The target is a GNAT family acetyltransferase from Proteiniclasticum, possibly one domain of the full protein. Our binder is a small helical protein of 72 residues.

Target sequence: MKRTEVTVRRPKKEETFQIEEFMRVVLVDTYRKEQIDEKIYDLQEELASKRAYLASYFESGGEDRYFLVAVSGNNIVGTMEFGKQSALLKELTKGELKEVPEMGTAFVHPDHQGQGIATTLLEELKRELRRRGIREFCLDSGYQRAQRIWKKKFGSPRYTFENYWAEGVSHEIWIVKI

Starting binder: MSKEELVYKAFAFFRRAEDEGKEDISKQDLIDDLGISEEEFEELKKYIKEQKEKSYRGRFKPSFDMMEKFFE

The predicted pose of the binder on its target:
Amino acid sequence: MKRTEVTVRRPKKEETFQIEEFMRVVLVDTYRKEQIDEKIYDLQEELASKRAYLASYFESGGEDRYFLVAVSGNNIVGTMEFGKQSALLKELTKGELKEVPEMGTAFVHPDHQGQGIATTLLEELKRELRRRGIREFCLDSGYQRAQRIWKKKFGSPRYTFENYWAEGVSHEIWIVKI
Amino acid sequence: MSKEELVYKAFAFFRRAEDEGKEDISKQDLIDDLGISEEEFEELKKYIKEQKEKSYRGRFKPSFDMMEKFFE
Repeated sequence: MKRTEVTVRRPKKEETFQIEEFMRVVLVDTYRKEQIDEKIYDLQEELASKRAYLASYFESGGEDRYFLVAVSGNNIVGTMEFGKQSALLKELTKGELKEVPEMGTAFVHPDHQGQGIATTLLEELKRELRRRGIREFCLDSGYQRAQRIWKKKFGSPRYTFENYWAEGVSHEIWIVKI
Repeated sequence: MSKEELVYKAFAFFRRAEDEGKEDISKQDLIDDLGISEEEFEELKKYIKEQKEKSYRGRFKPSFDMMEKFFE
């Protein structure tokens, strides 16, 4: 299997537009593959939310939201971040996870998927969590492709909400010990 | 500017307002930020309501989105 060599690092402010366009490309591709690309409200809300996470990273110097990019040459080919739990995750877990950070925005460019980039991003993200003395993180997904990936990587989800979004469209939440 | 882009910018505007701790947002505040006319705002409002009805997340009702409250 061919593997893309990448550098994982914190984003540079000058890369803001490039990262935002990367996230748009990945999110549109995800919606198409999930056959929900007509969900304009959902797509634009999610995109705005992810761009706000990037802004929060720059504004807090990485303290409130910690963001990583994967770079191949001069191209952004992956992202991953952690920060405070979303309102949805807190609501669904009824606050049981307290302040466990949420990992998300685990995006890999469609042309580079299946090459270990997400794993590389995750290992670097875990290093920062360990540096902060954090022993676990949570994540969620309503996307079937992501759910298959996370089940393979992390095992069974801690919470499953069957048919949450629609018949056959569940929401799943994992807790991962570092 | 496309309708889809205006929806994005509306979400971005409200997310920013929430992050800044703003308490009161007027119709004119949004119109000014988006650079649209009042007529374009009414069209956007109608479009957002239509897209919300087709959505997954827009039908979920945690009280965590200022934009949803604004367009009720």

The site centers on a target helix running from I40 to Y53, flanked by loops carrying K39 and W165. The binder lays its first helix along it, while its third helix and the following loop reach toward those flanks. Every structure and outcome here is computed, and nothing has been measured. Each design mutates the best one so far, called the parent.

We begin with F11→Y and S55→P. The binder's F11 rests against the target's Y41, Q44 and E45, and S55 also touches Y41. Relative to the parent, the pair seems to strongly disfavor complex formation. No reliable pose emerges. The added hydroxyl may crowd the interface, or proline may distort the loop.

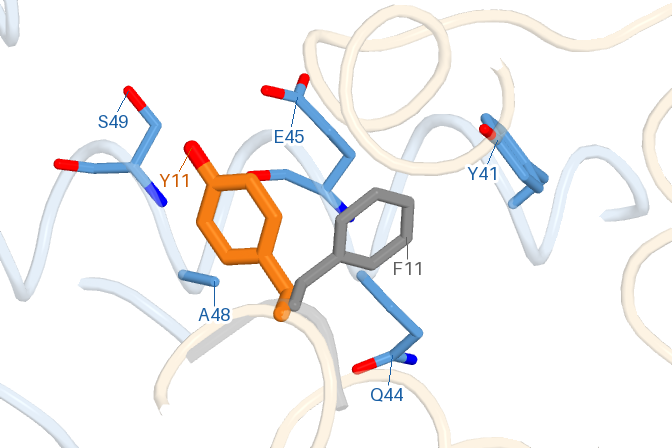
F11→Y overlaid on the parent's pose near target Y41, Q44 and E45, with the old side chain gray, the new one orange and target residues blue. Each close-up shows one of several predicted models, with close polar atoms joined by dashes; the description keeps to bonds found in a majority of the models.

Next come E4→D, at a contact with the target's I40, and F64→M, at a loop position with no consistent contact. If both are made, binding is likely to be better, and this design becomes the parent. D4 still touches I40, M64 finds no steady partner, and the binder's Y8 loses its hydrogen bond to target R51. The contacts don't explain the gain.

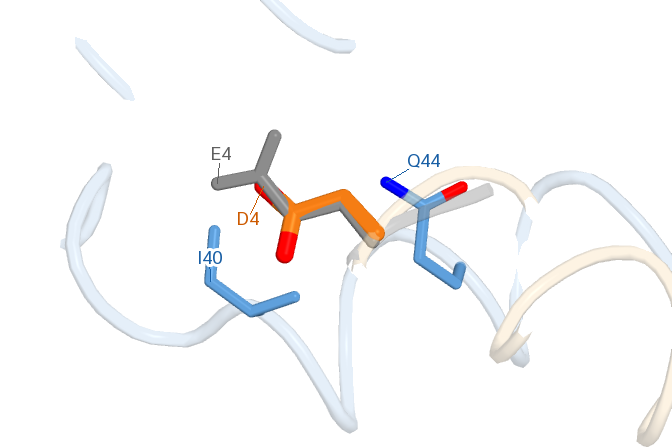
E4→D beside target I40 and Q44.

Y47→R changes a residue that grazes the target's I40, while Y56→F changes one nestled among target I36, K39, W165 and A166. Together they are predicted to weaken binding greatly. R47 has no lasting contact, F56 loses I36 and A166, and the first helix shifts toward I40. The hydroxyl may help seat the ring, though either mutation could be responsible.

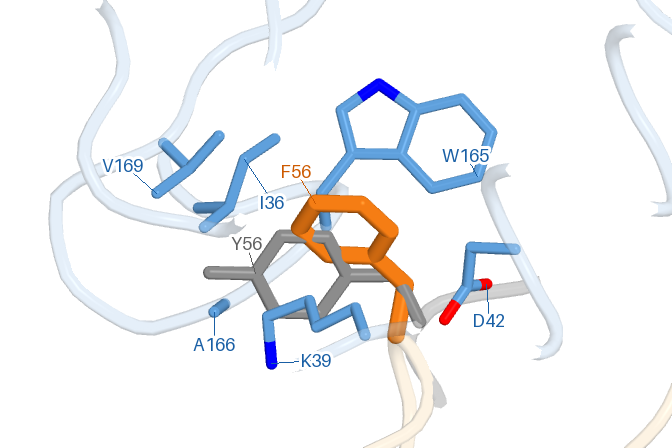
Y56→F among target I36, K39, D42, W165 and A166.

The next design combines Y8→H, R15→Y, S55→D and Y56→V. Y8 lies across target Q44, L47 and A48, R15 meets S49 and A52, S55 touches Y41, and Y56 sits between the target's loops. The set seems to strongly disfavor the complex, and its placement is uncertain. Shrinking both tyrosines plausibly removes too much contact surface.

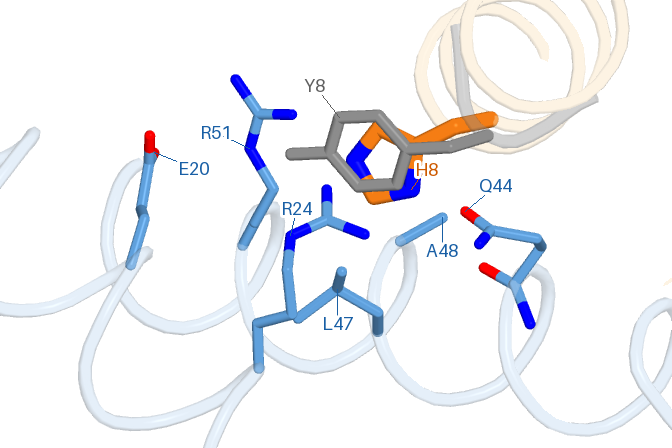
Y8→H near target Q44, L47, A48 and R51.

Now take D4→E, R57→K, F60→L and E68→G. On the target, D4 touches I40, R57 engages D42, E45 and W165, F60 skims Y164 and W165, and E68 hydrogen-bonds to Y41. With these mutations, binding is likely to be better, and all four carry forward.

E4 keeps I40, and K57 keeps the backbone hydrogen bond to D42 and the salt bridge to E45. L60 settles against W165, while G68 only brushes Y41. The binder's Y8 regains its bond to target R51, and its K61 bonds to Y164. A better-seated loop may account for the gain, but no single mutation can claim it.

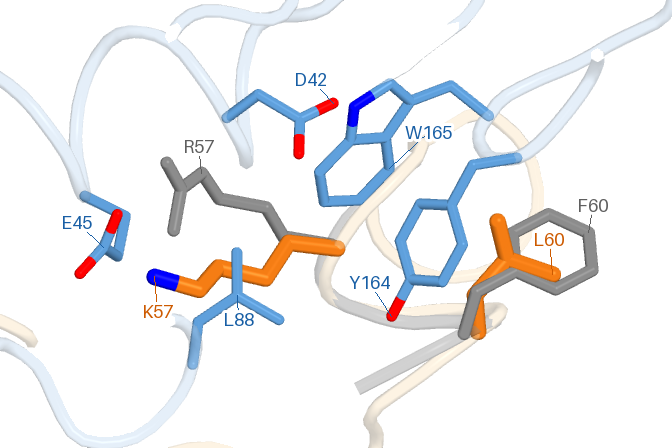
R57→K and F60→L near target D42, E45, Y164 and W165.

E4→Q alters the contact with target I40, and M64→Y replaces a residue that in this parent lies against target A87 and L88. The pair is predicted to weaken binding sharply. Q4 just grazes Q44, Y64 has no steady contact, and the binder's K61 loses its links to target E91 and Y164. A hydroxyl may suit that nonpolar patch poorly, or the lost charge at position 4 may matter.

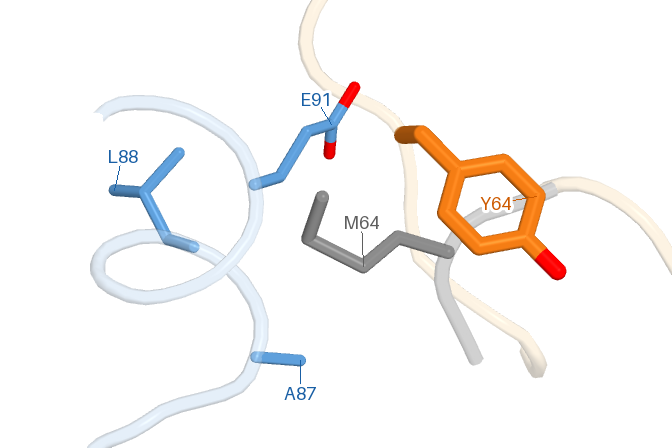
M64→Y beside target A87, L88 and E91.

E4→L and F11→W change the first helix where it meets target I40 and the Y41, Q44, E45 cluster. Relative to the parent, they seem to strongly disfavor complex formation. The binder adopts a different pose, with L4 at target D37 and E38, and W11 against R24, L43, Q44 and L47. Tryptophan may be too bulky for the original slot.

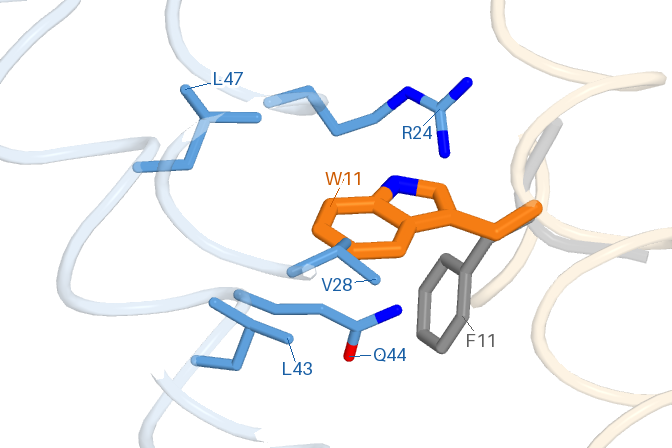
F11→W near target R24, L43, Q44 and L47, with the parent overlaid on the variant's pose.

E4→F again changes the neighbor of target I40, and K61→N replaces a lysine that bonds to target E91 and Y164. If both are made, binding is likely to be far poorer. The model cannot place the binder with confidence. Asparagine cannot form the salt bridge, and position 4 loses its charge as well.

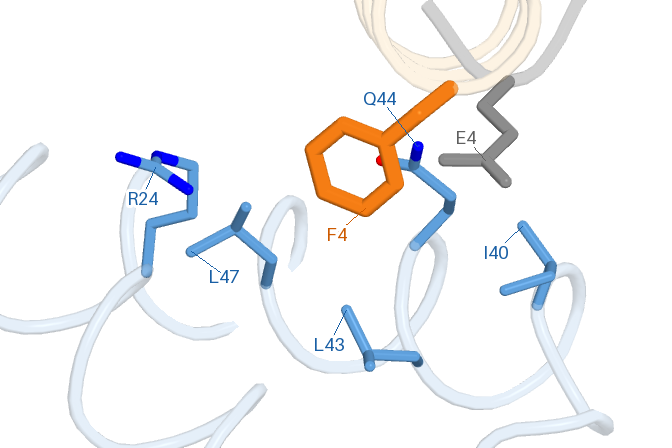
E4→F near target I40, L43 and Q44.

Y8→D and Y47→E put acids in place of two tyrosines, the first spanning target Q44, L47, A48 and R51, the second brushing I40. The prediction is much weaker binding. D8 scarcely reaches Q44, E47 has no steady partner, and the binder's E4 and V7 lose their contacts. Aspartate is probably too short and polar to replace the ring.

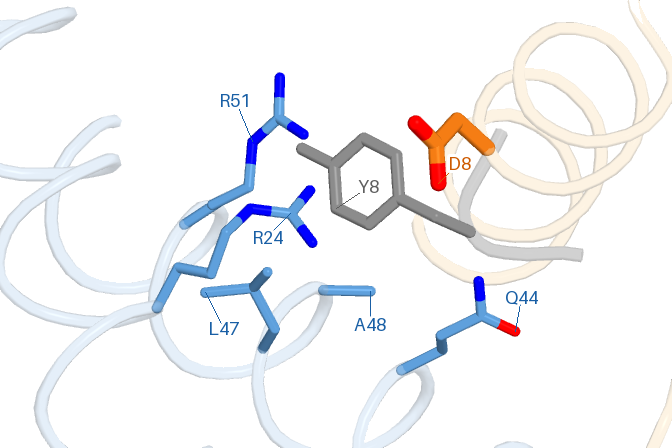
Y8→D facing target Q44, L47, A48 and R51.

F11→Y returns, this time with K52→L. Both original residues lean on the target's Y41. The combination seems to strongly disfavor the complex and yields no dependable pose. Tyrosine at 11 has now fared badly with two different partners, hinting that its hydroxyl is unwelcome.

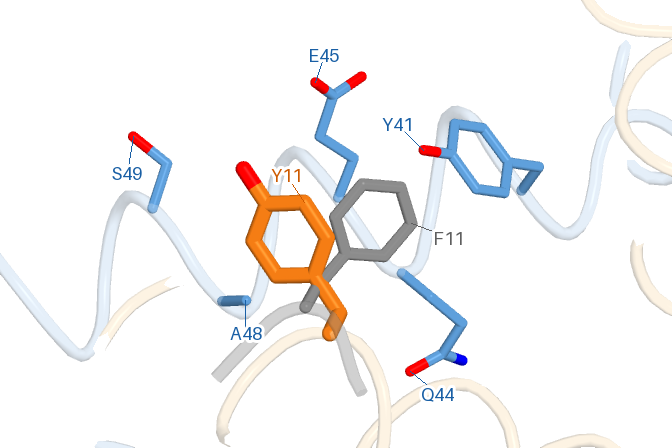
F11→Y beside target Y41, Q44 and E45.

Y56→D replaces the ring between target I36, K39 and W165, and R59→H changes a residue at the fringe of W165. With both, binding is likely to be far poorer. D56 loses the ring's contacts and sits close to target D42, while H59 makes only glancing contacts. Lost packing and repulsion between the acids are likely causes.

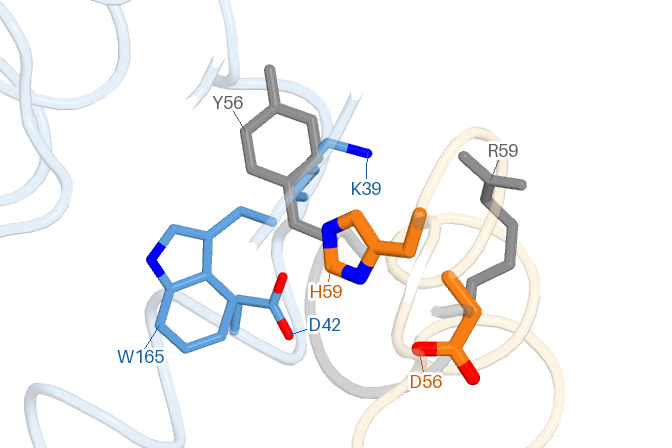
Y56→D and R59→H near target K39, D42 and W165, with the parent overlaid on the variant's pose.

K52→L changes a contact with target Y41, and K57→R restores the starting residue opposite target D42 and E45. These mutations are predicted to weaken binding substantially. Yet L52 still touches Y41, and R57 keeps both the backbone bond and the salt bridge. The contacts offer no clear explanation.

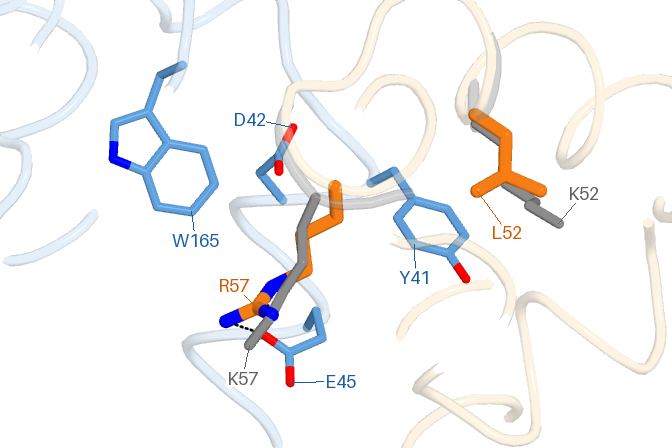
K52→L and K57→R near target Y41, D42, E45 and W165.

Y8→E and F11→M remove both rings lying along the target helix around Q44. Relative to the parent, they seem to strongly disfavor complex formation. E8 forms salt bridges with target R24 and R51, and M11 keeps the old contacts and adds A48, but the binder's E4 and Q51 both leave I40. New charge pairs apparently cannot replace the aromatic surface.

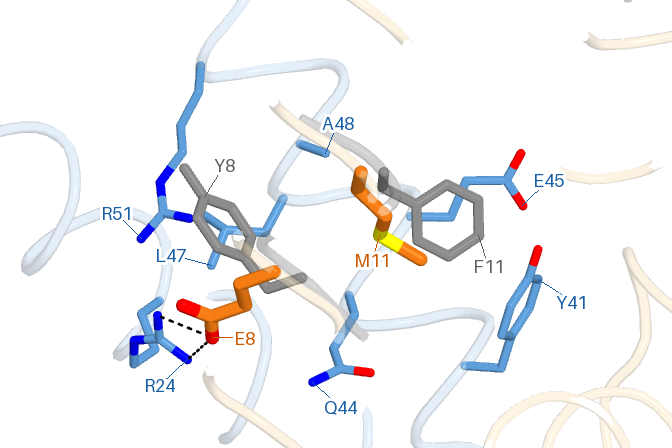
Y8→E and F11→M near target R24, Y41, Q44, A48 and R51.

E4→L and K52→M swap out charged residues that touch target I40 and Y41. If both are made, binding is likely to be much poorer, and no trustworthy pose is found. Even beside nonpolar partners, these charges may help orient the binder.

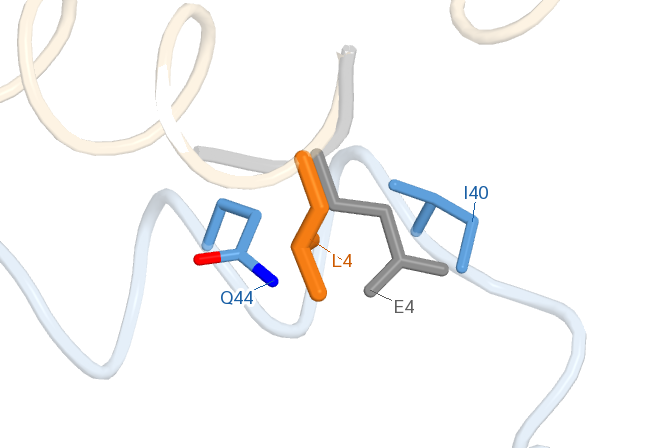
E4→L overlaid on the parent's pose beside target I40 and Q44.

Another design brings together Y8→N, S55→Y, K61→M and M67→F. Y8 covers the target helix from Q44 to R51, S55 touches Y41, K61 bonds to E91 and Y164, and M67 grazes Y41. The set is predicted to weaken binding greatly, leaving the pose unresolved. Losing both a broad ring contact and a salt bridge could explain it.

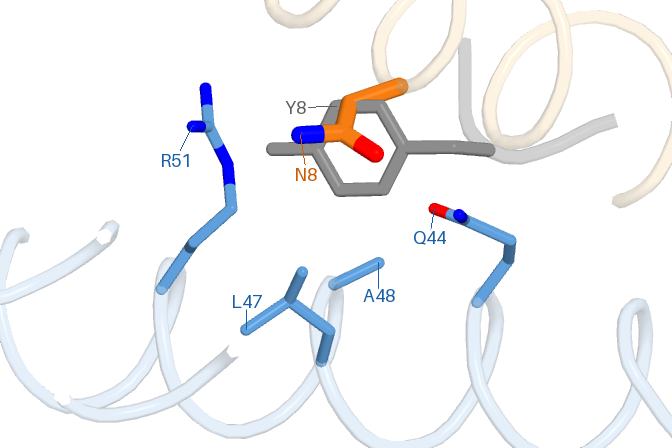
Y8→N facing target Q44, L47, A48 and R51.

P62→K changes a loop residue with no regular contact, and M64→F restores the starting residue, next to target A87 and L88. The pair seems to favor complex formation, giving a new parent. K62 takes over the salt bridge to target E91 from the binder's K61, which also loses Y164. F64 rests on A87, L88 and E91, and L60 now reaches Y164. Together they may fit the loop more snugly to this patch.

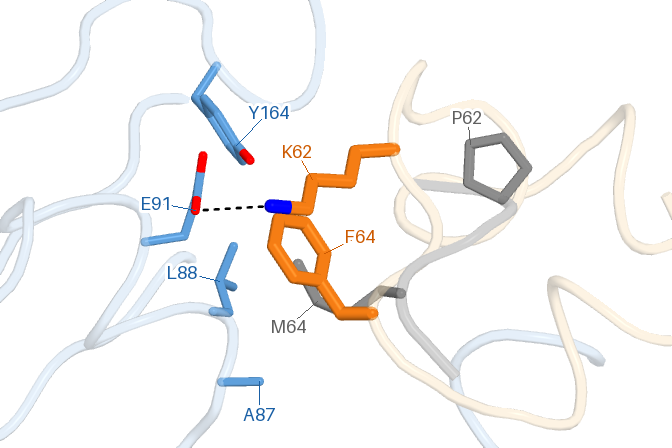
P62→K and M64→F near target A87, L88, E91 and Y164.

E4→K and Q51→E alter two binder residues that both touch target I40. With these mutations, binding is likely to be far poorer, and the model finds no convincing pose. Reversing one charge and adding another may upset the electrostatics near the target's acidic E38 and D42.

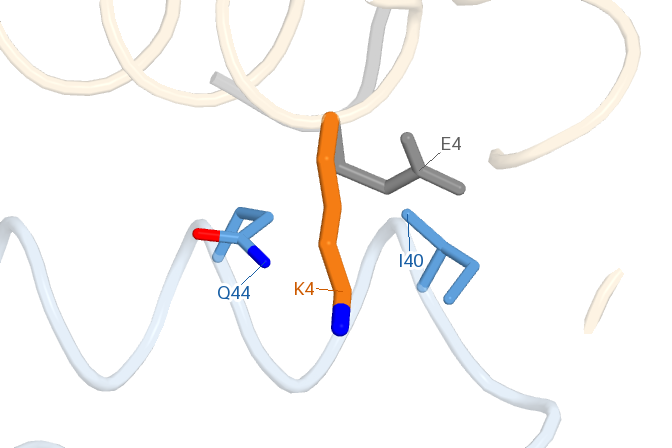
E4→K overlaid on the parent's pose beside target I40 and Q44.

The best design overall is the parent made with P62→K and M64→F. It has a confidently modelled interface and is predicted to bind far better than the start. Since positions 4 and 64 have reverted, its net mutations are R57→K, F60→L, P62→K and E68→G.

Final binder: MSKEELVYKAFAFFRRAEDEGKEDISKQDLIDDLGISEEEFEELKKYIKEQKEKSYKGRLKKSFDMMGKFFE

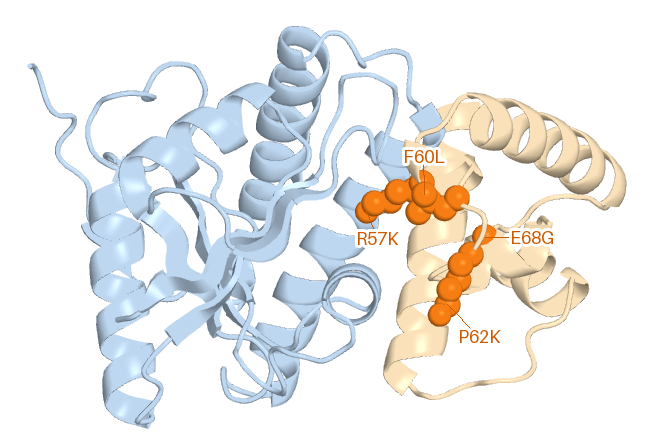
The final complex, with the target pale blue, the binder pale orange and side chains that differ from the start as orange spheres.

The predictions favor three aromatic anchors on the binder: Y8 across the target's Q44, L47, A48 and R51, F11 against Y41, Q44 and E45, and Y56 between I36, K39 and W165. They also favor an acid at position 4 and glutamine at 51 beside target I40, with lysine at 52 and serine at 55 against Y41. In the binder's loop, the preferred combination has lysines at 57 and 62 pairing with target E45 and E91, leucine at 60 against Y164 and W165, and phenylalanine at 64 over A87 and L88.

Mutations always came in groups, so each preference is an inference. With that caveat, the predictions argue against shrinking the anchors, enlarging F11, placing an acid at 56 beside target D42, or trading the charges at 4 and 52 for greasy side chains.